The binder covered a largely helical surface near the N-terminus of riboflavin kinase from Archaeoglobus fulgidus, where a strip of hydrophobic side chains is bordered by charged ones.

Target sequence: MVRDIKTFKFFEVLLIYEMLEVLKALAMMNATRKVVKISSKELAEHIGQSLQTAARKLKELEDEGLIDRTLTKDGQFVVITEKGKQLLYKEYMDYKKIFDDEGTIKIKGEVFSGVGEGRYYVSLEGYRKQFREKLGFDPYPGTLNLRIPKEEMYFRRRLDEERGILIEGFSTEDRTFGEVKAFKCRINGIEGAIVIPKRTHYPAEILEVISPVKLRDKLGLKDGDFVEVEVIL

Starting binder sequence: SPEAWLRIVRRFARVFADESEAEIRELARENALSPNPSPETARDIAELRRLAAEMRAAVARGGSLDDYLSVYRKMRRIFDKF

The 82-residue minibinder laid its first helix along target I5, T7, F8, F10, F11 and L14. Its third helix shared that strip and reached the charged rim at target R56, E60, D63 and E64. All structures and outcomes here were computed from models of the interface, not measured. Each round altered the parent, meaning the best design so far.

## Round 1: F16M/E19Y/R73K

Binder F16 nestled among target I5, T7, F8 and F11, while E19 hydrogen-bonded to the target backbone at K6 and T7 and to the T7 side chain. Binder R73 formed salt bridges with target E60, D63 and E64.

The changes were predicted to diminish binding and were dropped. M16 kept only target F8 and F11, Y19 lost the hydrogen bonds, and K73 lost the salt bridges. Any of these losses could have been responsible.

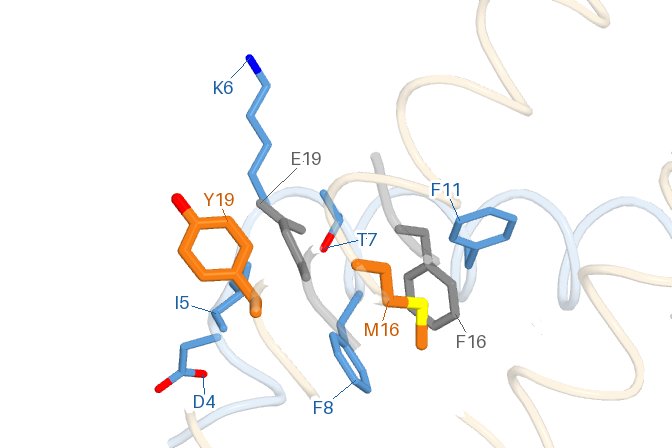
F16M and E19Y beside target I5, K6, T7, F8 and F11, with old side chains gray, new ones orange and target residues blue. These views use one predicted model apiece and draw its polar contacts as dashes; the discussion ignores those that don't recur across predictions.

## Round 2: Y72F

In the binder's third helix, Y72 lay against target F8, F11, E12 and L15, hydrogen-bonding to E12 and the F8 backbone.

Removing its hydroxyl was predicted to be harmless, but without a gain the parent stayed. F72 kept the same neighbors without the hydrogen bonds, suggesting that the ring did most of the work.

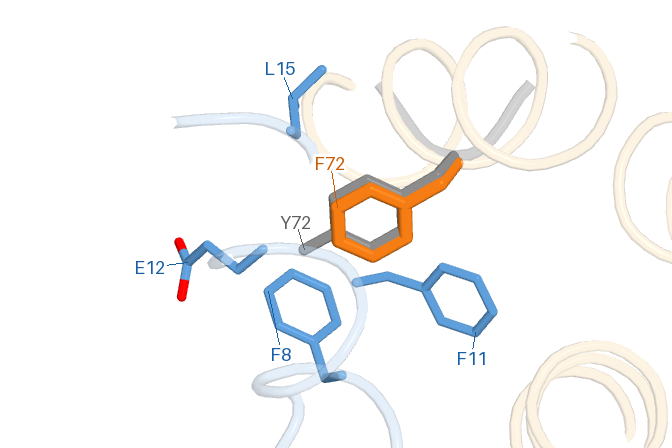
Y72F among target F8, F11, E12 and L15.

## Round 3: V9I/S20M/F79I

In the first helix, binder V9 and S20 only grazed the target. In the third, F79 rested on target V2 and I5.

The variant came out level in the prediction and was not kept. I9 met target F10, M20 met V2, and I79 touched V2 and F8. Binder E19 lost its hold on target K6, so gains and losses may have canceled.

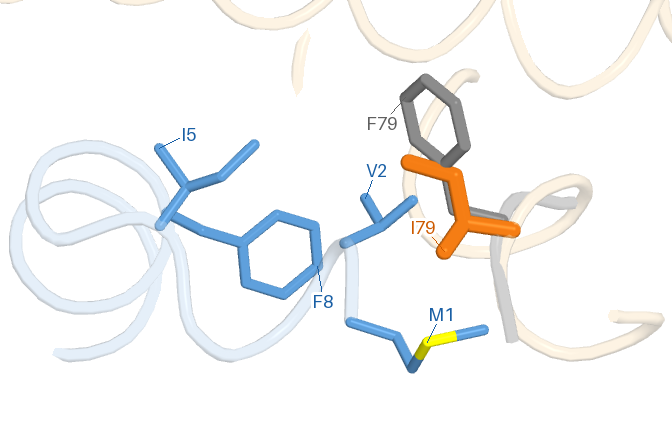
F79I near target M1, V2, I5 and F8.

## Round 4: V15R/E26R/Y72F

Binder V15 touched target T7, E26 had no lasting partner, and Y72 sat among target F8, F11, E12 and L15.

This combination came out slightly ahead in the prediction and became the parent. R15 still touched target T7, R26 brushed D4, and F72 kept the ring contacts. Since Y72F alone had been neutral, the arginines in the first helix may have helped, perhaps by placing positive charge near target D4.

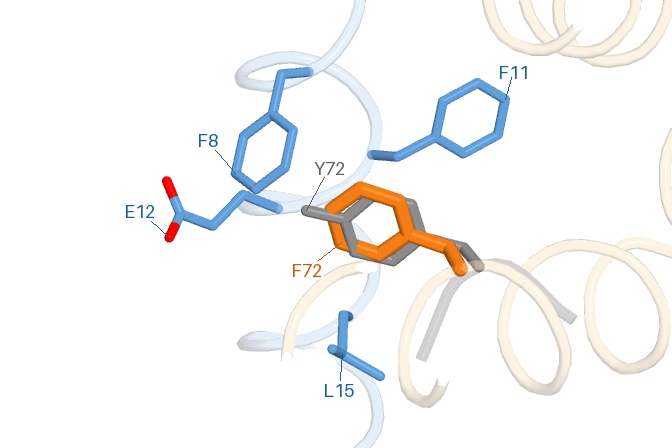
Y72F with target F8, F11, E12 and L15.

## Round 5: D66N

Binder D66, in the third helix, formed salt bridges with target R56 and K57 but lay near the like charge of E18.

The neutral amide was predicted to be slightly harmful and was discarded. N66 hydrogen-bonded to target R56, but its salt bridges were gone and others shifted along the helix. Those losses may have outweighed the relief from repulsion.

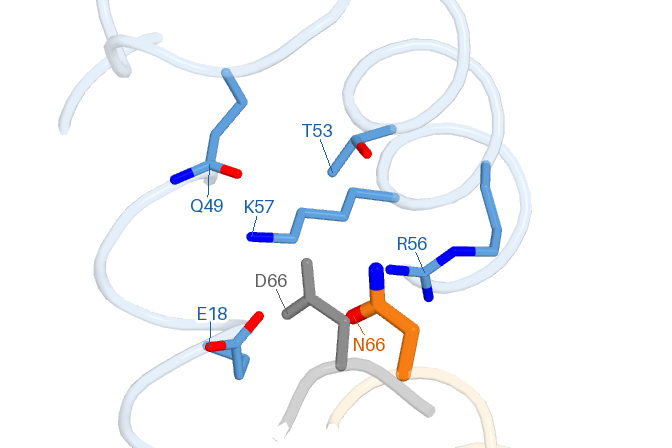
D66N beside target E18, R56 and K57.

## Round 6: W5A

Early in the binder's first helix, W5 leaned on target L14.

Trimming it to alanine left predicted binding about the same, and the parent was retained. A5 made no lasting contact, which suggested that the large ring had contributed little.

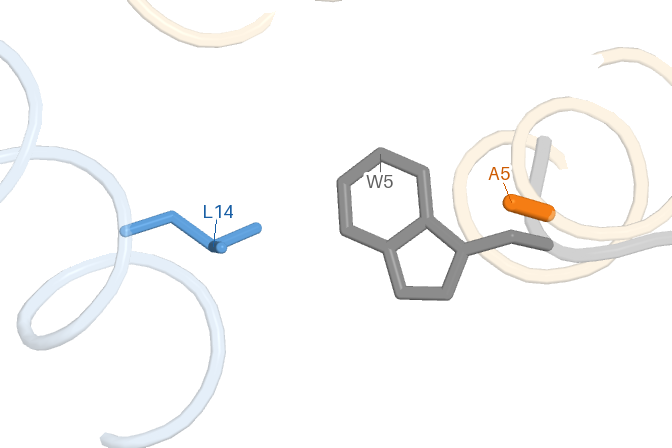
W5A next to target L14.

## Round 7: A13F/R15Y/E19Q

Binder A13 touched target F11, R15 touched T7, and E19 hydrogen-bonded to K6 and T7.

The variant came out far behind in the prediction and was rejected. It could not be placed reliably on the target, so no contacts explained the result. Crowding at binder position 13 and loss of the charged hydrogen-bond acceptor at 19 were both plausible causes.

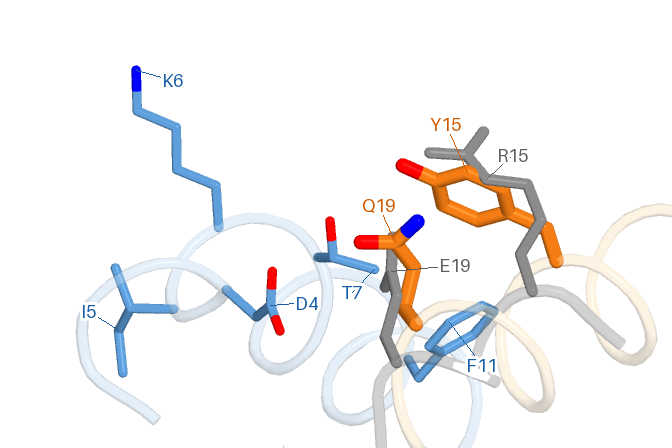
E19Q and R15Y near target I5, K6, T7 and F11.

## Round 8: R15V/F72Y/K74R

Two of these changes restored starting residues. Binder R15 lay against target T7 and F72 against F8, F11, E12 and L15, while K74 had no regular partner.

The set was predicted to diminish binding, so the parent stood. V15 still touched target T7, Y72 regained its hydrogen bond to E12, and R74 remained unengaged. Salt bridges to target K57 and D63 disappeared elsewhere. Losing binder R15 may have mattered, although that change was not isolated.

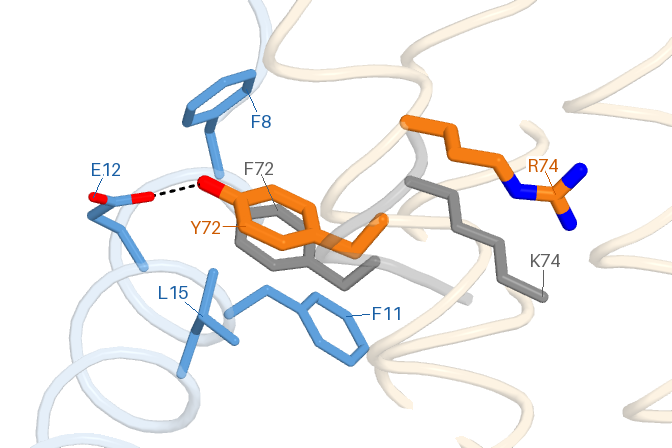
F72Y and K74R with target F8, F11, E12 and L15.

## Round 9: E23M/D66S/R73L

Binder E23 and D66 sat near like charges, target D4 and E18 respectively, though D66 also paired with R56 and K57. Binder R73 crossed target L15 and formed salt bridges with D63 and E64.

Together the changes were predicted to boost binding, giving a new parent. M23 settled against target M1, D4 and I5, S66 hydrogen-bonded to E18 and R56, and L73 contacted L15, M19 and E60. Binder D67 also paired with target R56. Relieving repulsion while adding contacts probably helped, but no single change could be credited.

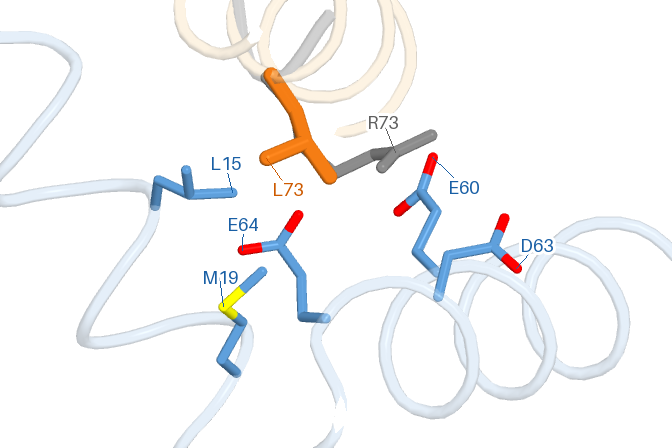
R73L among target L15, M19, E60, D63 and E64.

## Round 10: R76H

From the binder's third helix, R76 rested on target F8 and formed a salt bridge with E64.

Histidine was predicted to be harmful and was not adopted. H76 still touched target F8 but lost the salt bridge, probably because it is shorter and mostly uncharged.

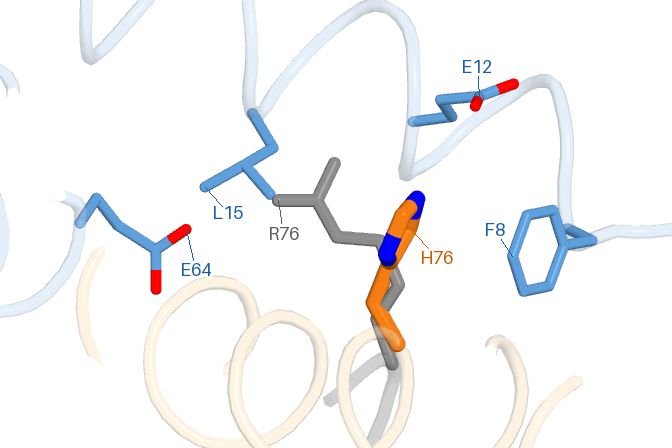
R76H near target F8, E12, L15 and E64.

## Round 11: A13V/R26I/R76W

Binder A13 lightly touched target F11, while R26 and R76 formed salt bridges with target D4 and E64, respectively.

These changes were predicted to diminish binding greatly and were dropped. No dependable bound arrangement emerged to show why. Removing both charges was a likely cost, and as in round 7, a larger residue at binder position 13 may not have fitted.

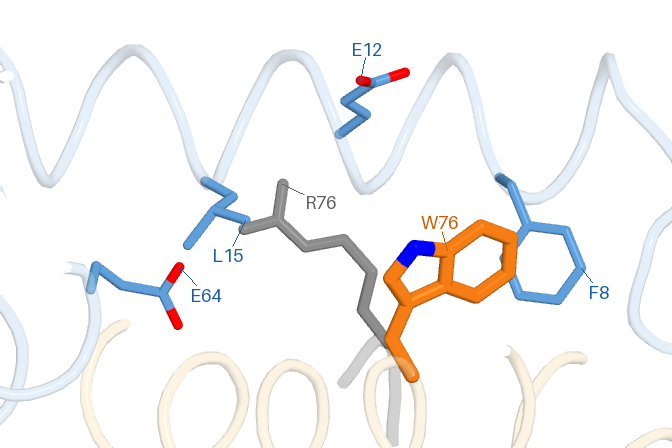
R76W beside target F8, E12, L15 and E64.

## Round 12: L73A

Binder L73 lay against target L15, M19 and E60.

Alanine was predicted to be harmless, though it did not displace the parent. A73 kept only target L15, while neighboring contacts rearranged. The extra reach of leucine therefore seemed an unlikely main source of the gain in round 9.

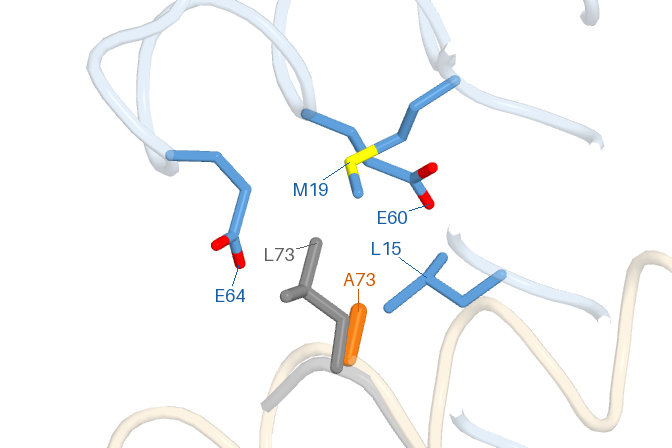
L73A with target L15, M19, E60 and E64.

## Round 13: F12M

In the binder's first helix, F12 covered target T7, F10 and F11.

Methionine came out ahead in the prediction and was carried forward. M12 touched the same residues, so the contacts did not explain the gain. Its flexible chain may have fitted the target's rings more comfortably in this setting.

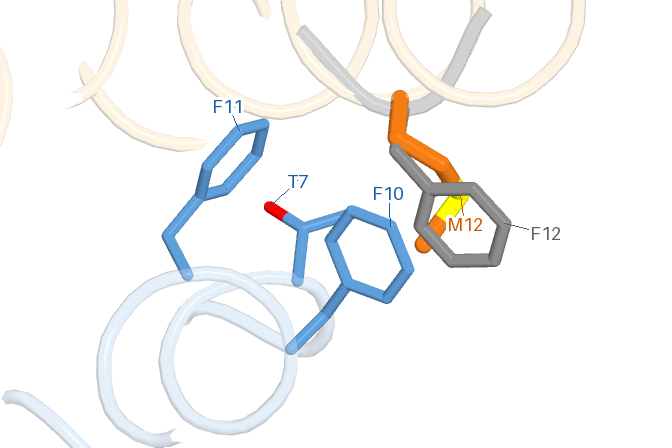
F12M against target T7, F10 and F11.

## Round 14: F16Y/M23H/D67Y

Binder F16 contacted target I5, T7, F8 and F11, M23 contacted M1, D4 and I5, and D67 paired with R56.

The prediction put this variant behind the parent, and it was set aside. Y16 kept its neighbors, but H23 held only target M1 and Y67 merely skimmed R56. Binder R26 also lost its salt bridge to target D4. Reduced packing and charge pairing were likely costs, and the added hydroxyl at 16 may have been another.

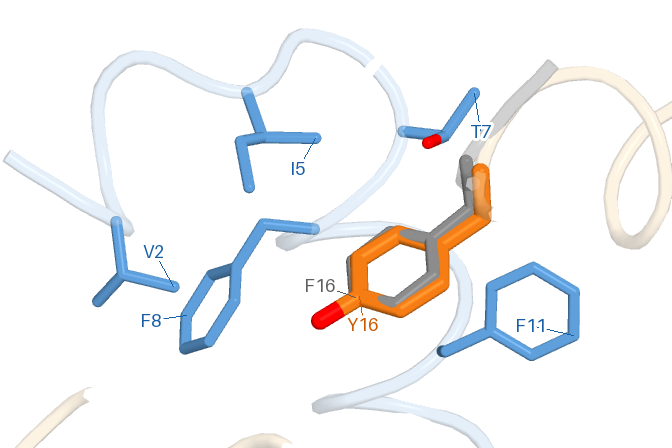
F16Y among target I5, T7, F8 and F11.

## Round 15: M12Y/M23N/F79W

Binder M12 covered target T7, F10 and F11, M23 met M1, D4 and I5, and F79 touched V2 and I5.

Predicted binding was essentially unchanged, and the parent remained. Y12 kept the same partners, while N23 and W79 each touched only target V2. A new salt bridge from binder D80 to target R3 may have offset the losses. A ring at position 12 thus appeared tolerable in this combination.

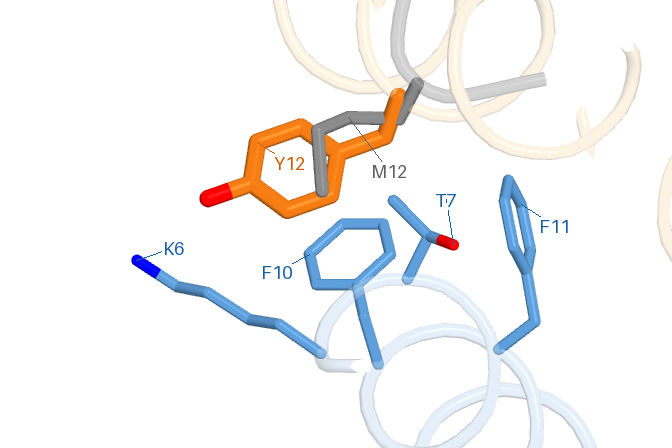
M12Y near target K6, T7, F10 and F11.

## The resulting design

The best design arose in round 13 and carried F12M/V15R/E23M/E26R/D66S/Y72F/R73L. It came out far ahead of the start in the prediction, with moderate confidence in its modelled interface.

Final binder sequence: SPEAWLRIVRRMARRFADESEAMIRRLARENALSPNPSPETARDIAELRRLAAEMRAAVARGGSLSDYLSVFLKMRRIFDKF

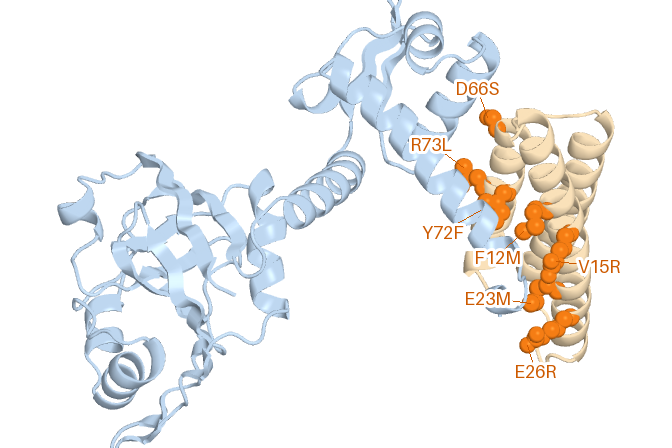
The final complex, with the target pale blue, the binder pale orange and side chains that differ from the start as orange spheres.

The predictions favored a hydrophobic center over target F8, F10, F11 and L15, supplied by binder M12, F16, L69 and an aromatic ring at 72 that needed no hydroxyl. Methionine at 12 was the only change to help when made alone. Large side chains at binder positions 5 and 73 appeared dispensable.

Around that center, the favored designs kept binder E19 for hydrogen bonds to target K6 and T7, and R76 to reach target E64. With support only from combined changes, they also had arginines at 15 and 26, methionine at 23, serine at 66 and aspartate at 67. The predictions argued against histidine at 76 and, mildly, asparagine at 66. Enlarging binder A13 or replacing F16 or E19 also looked best avoided, although each was tried only alongside other changes.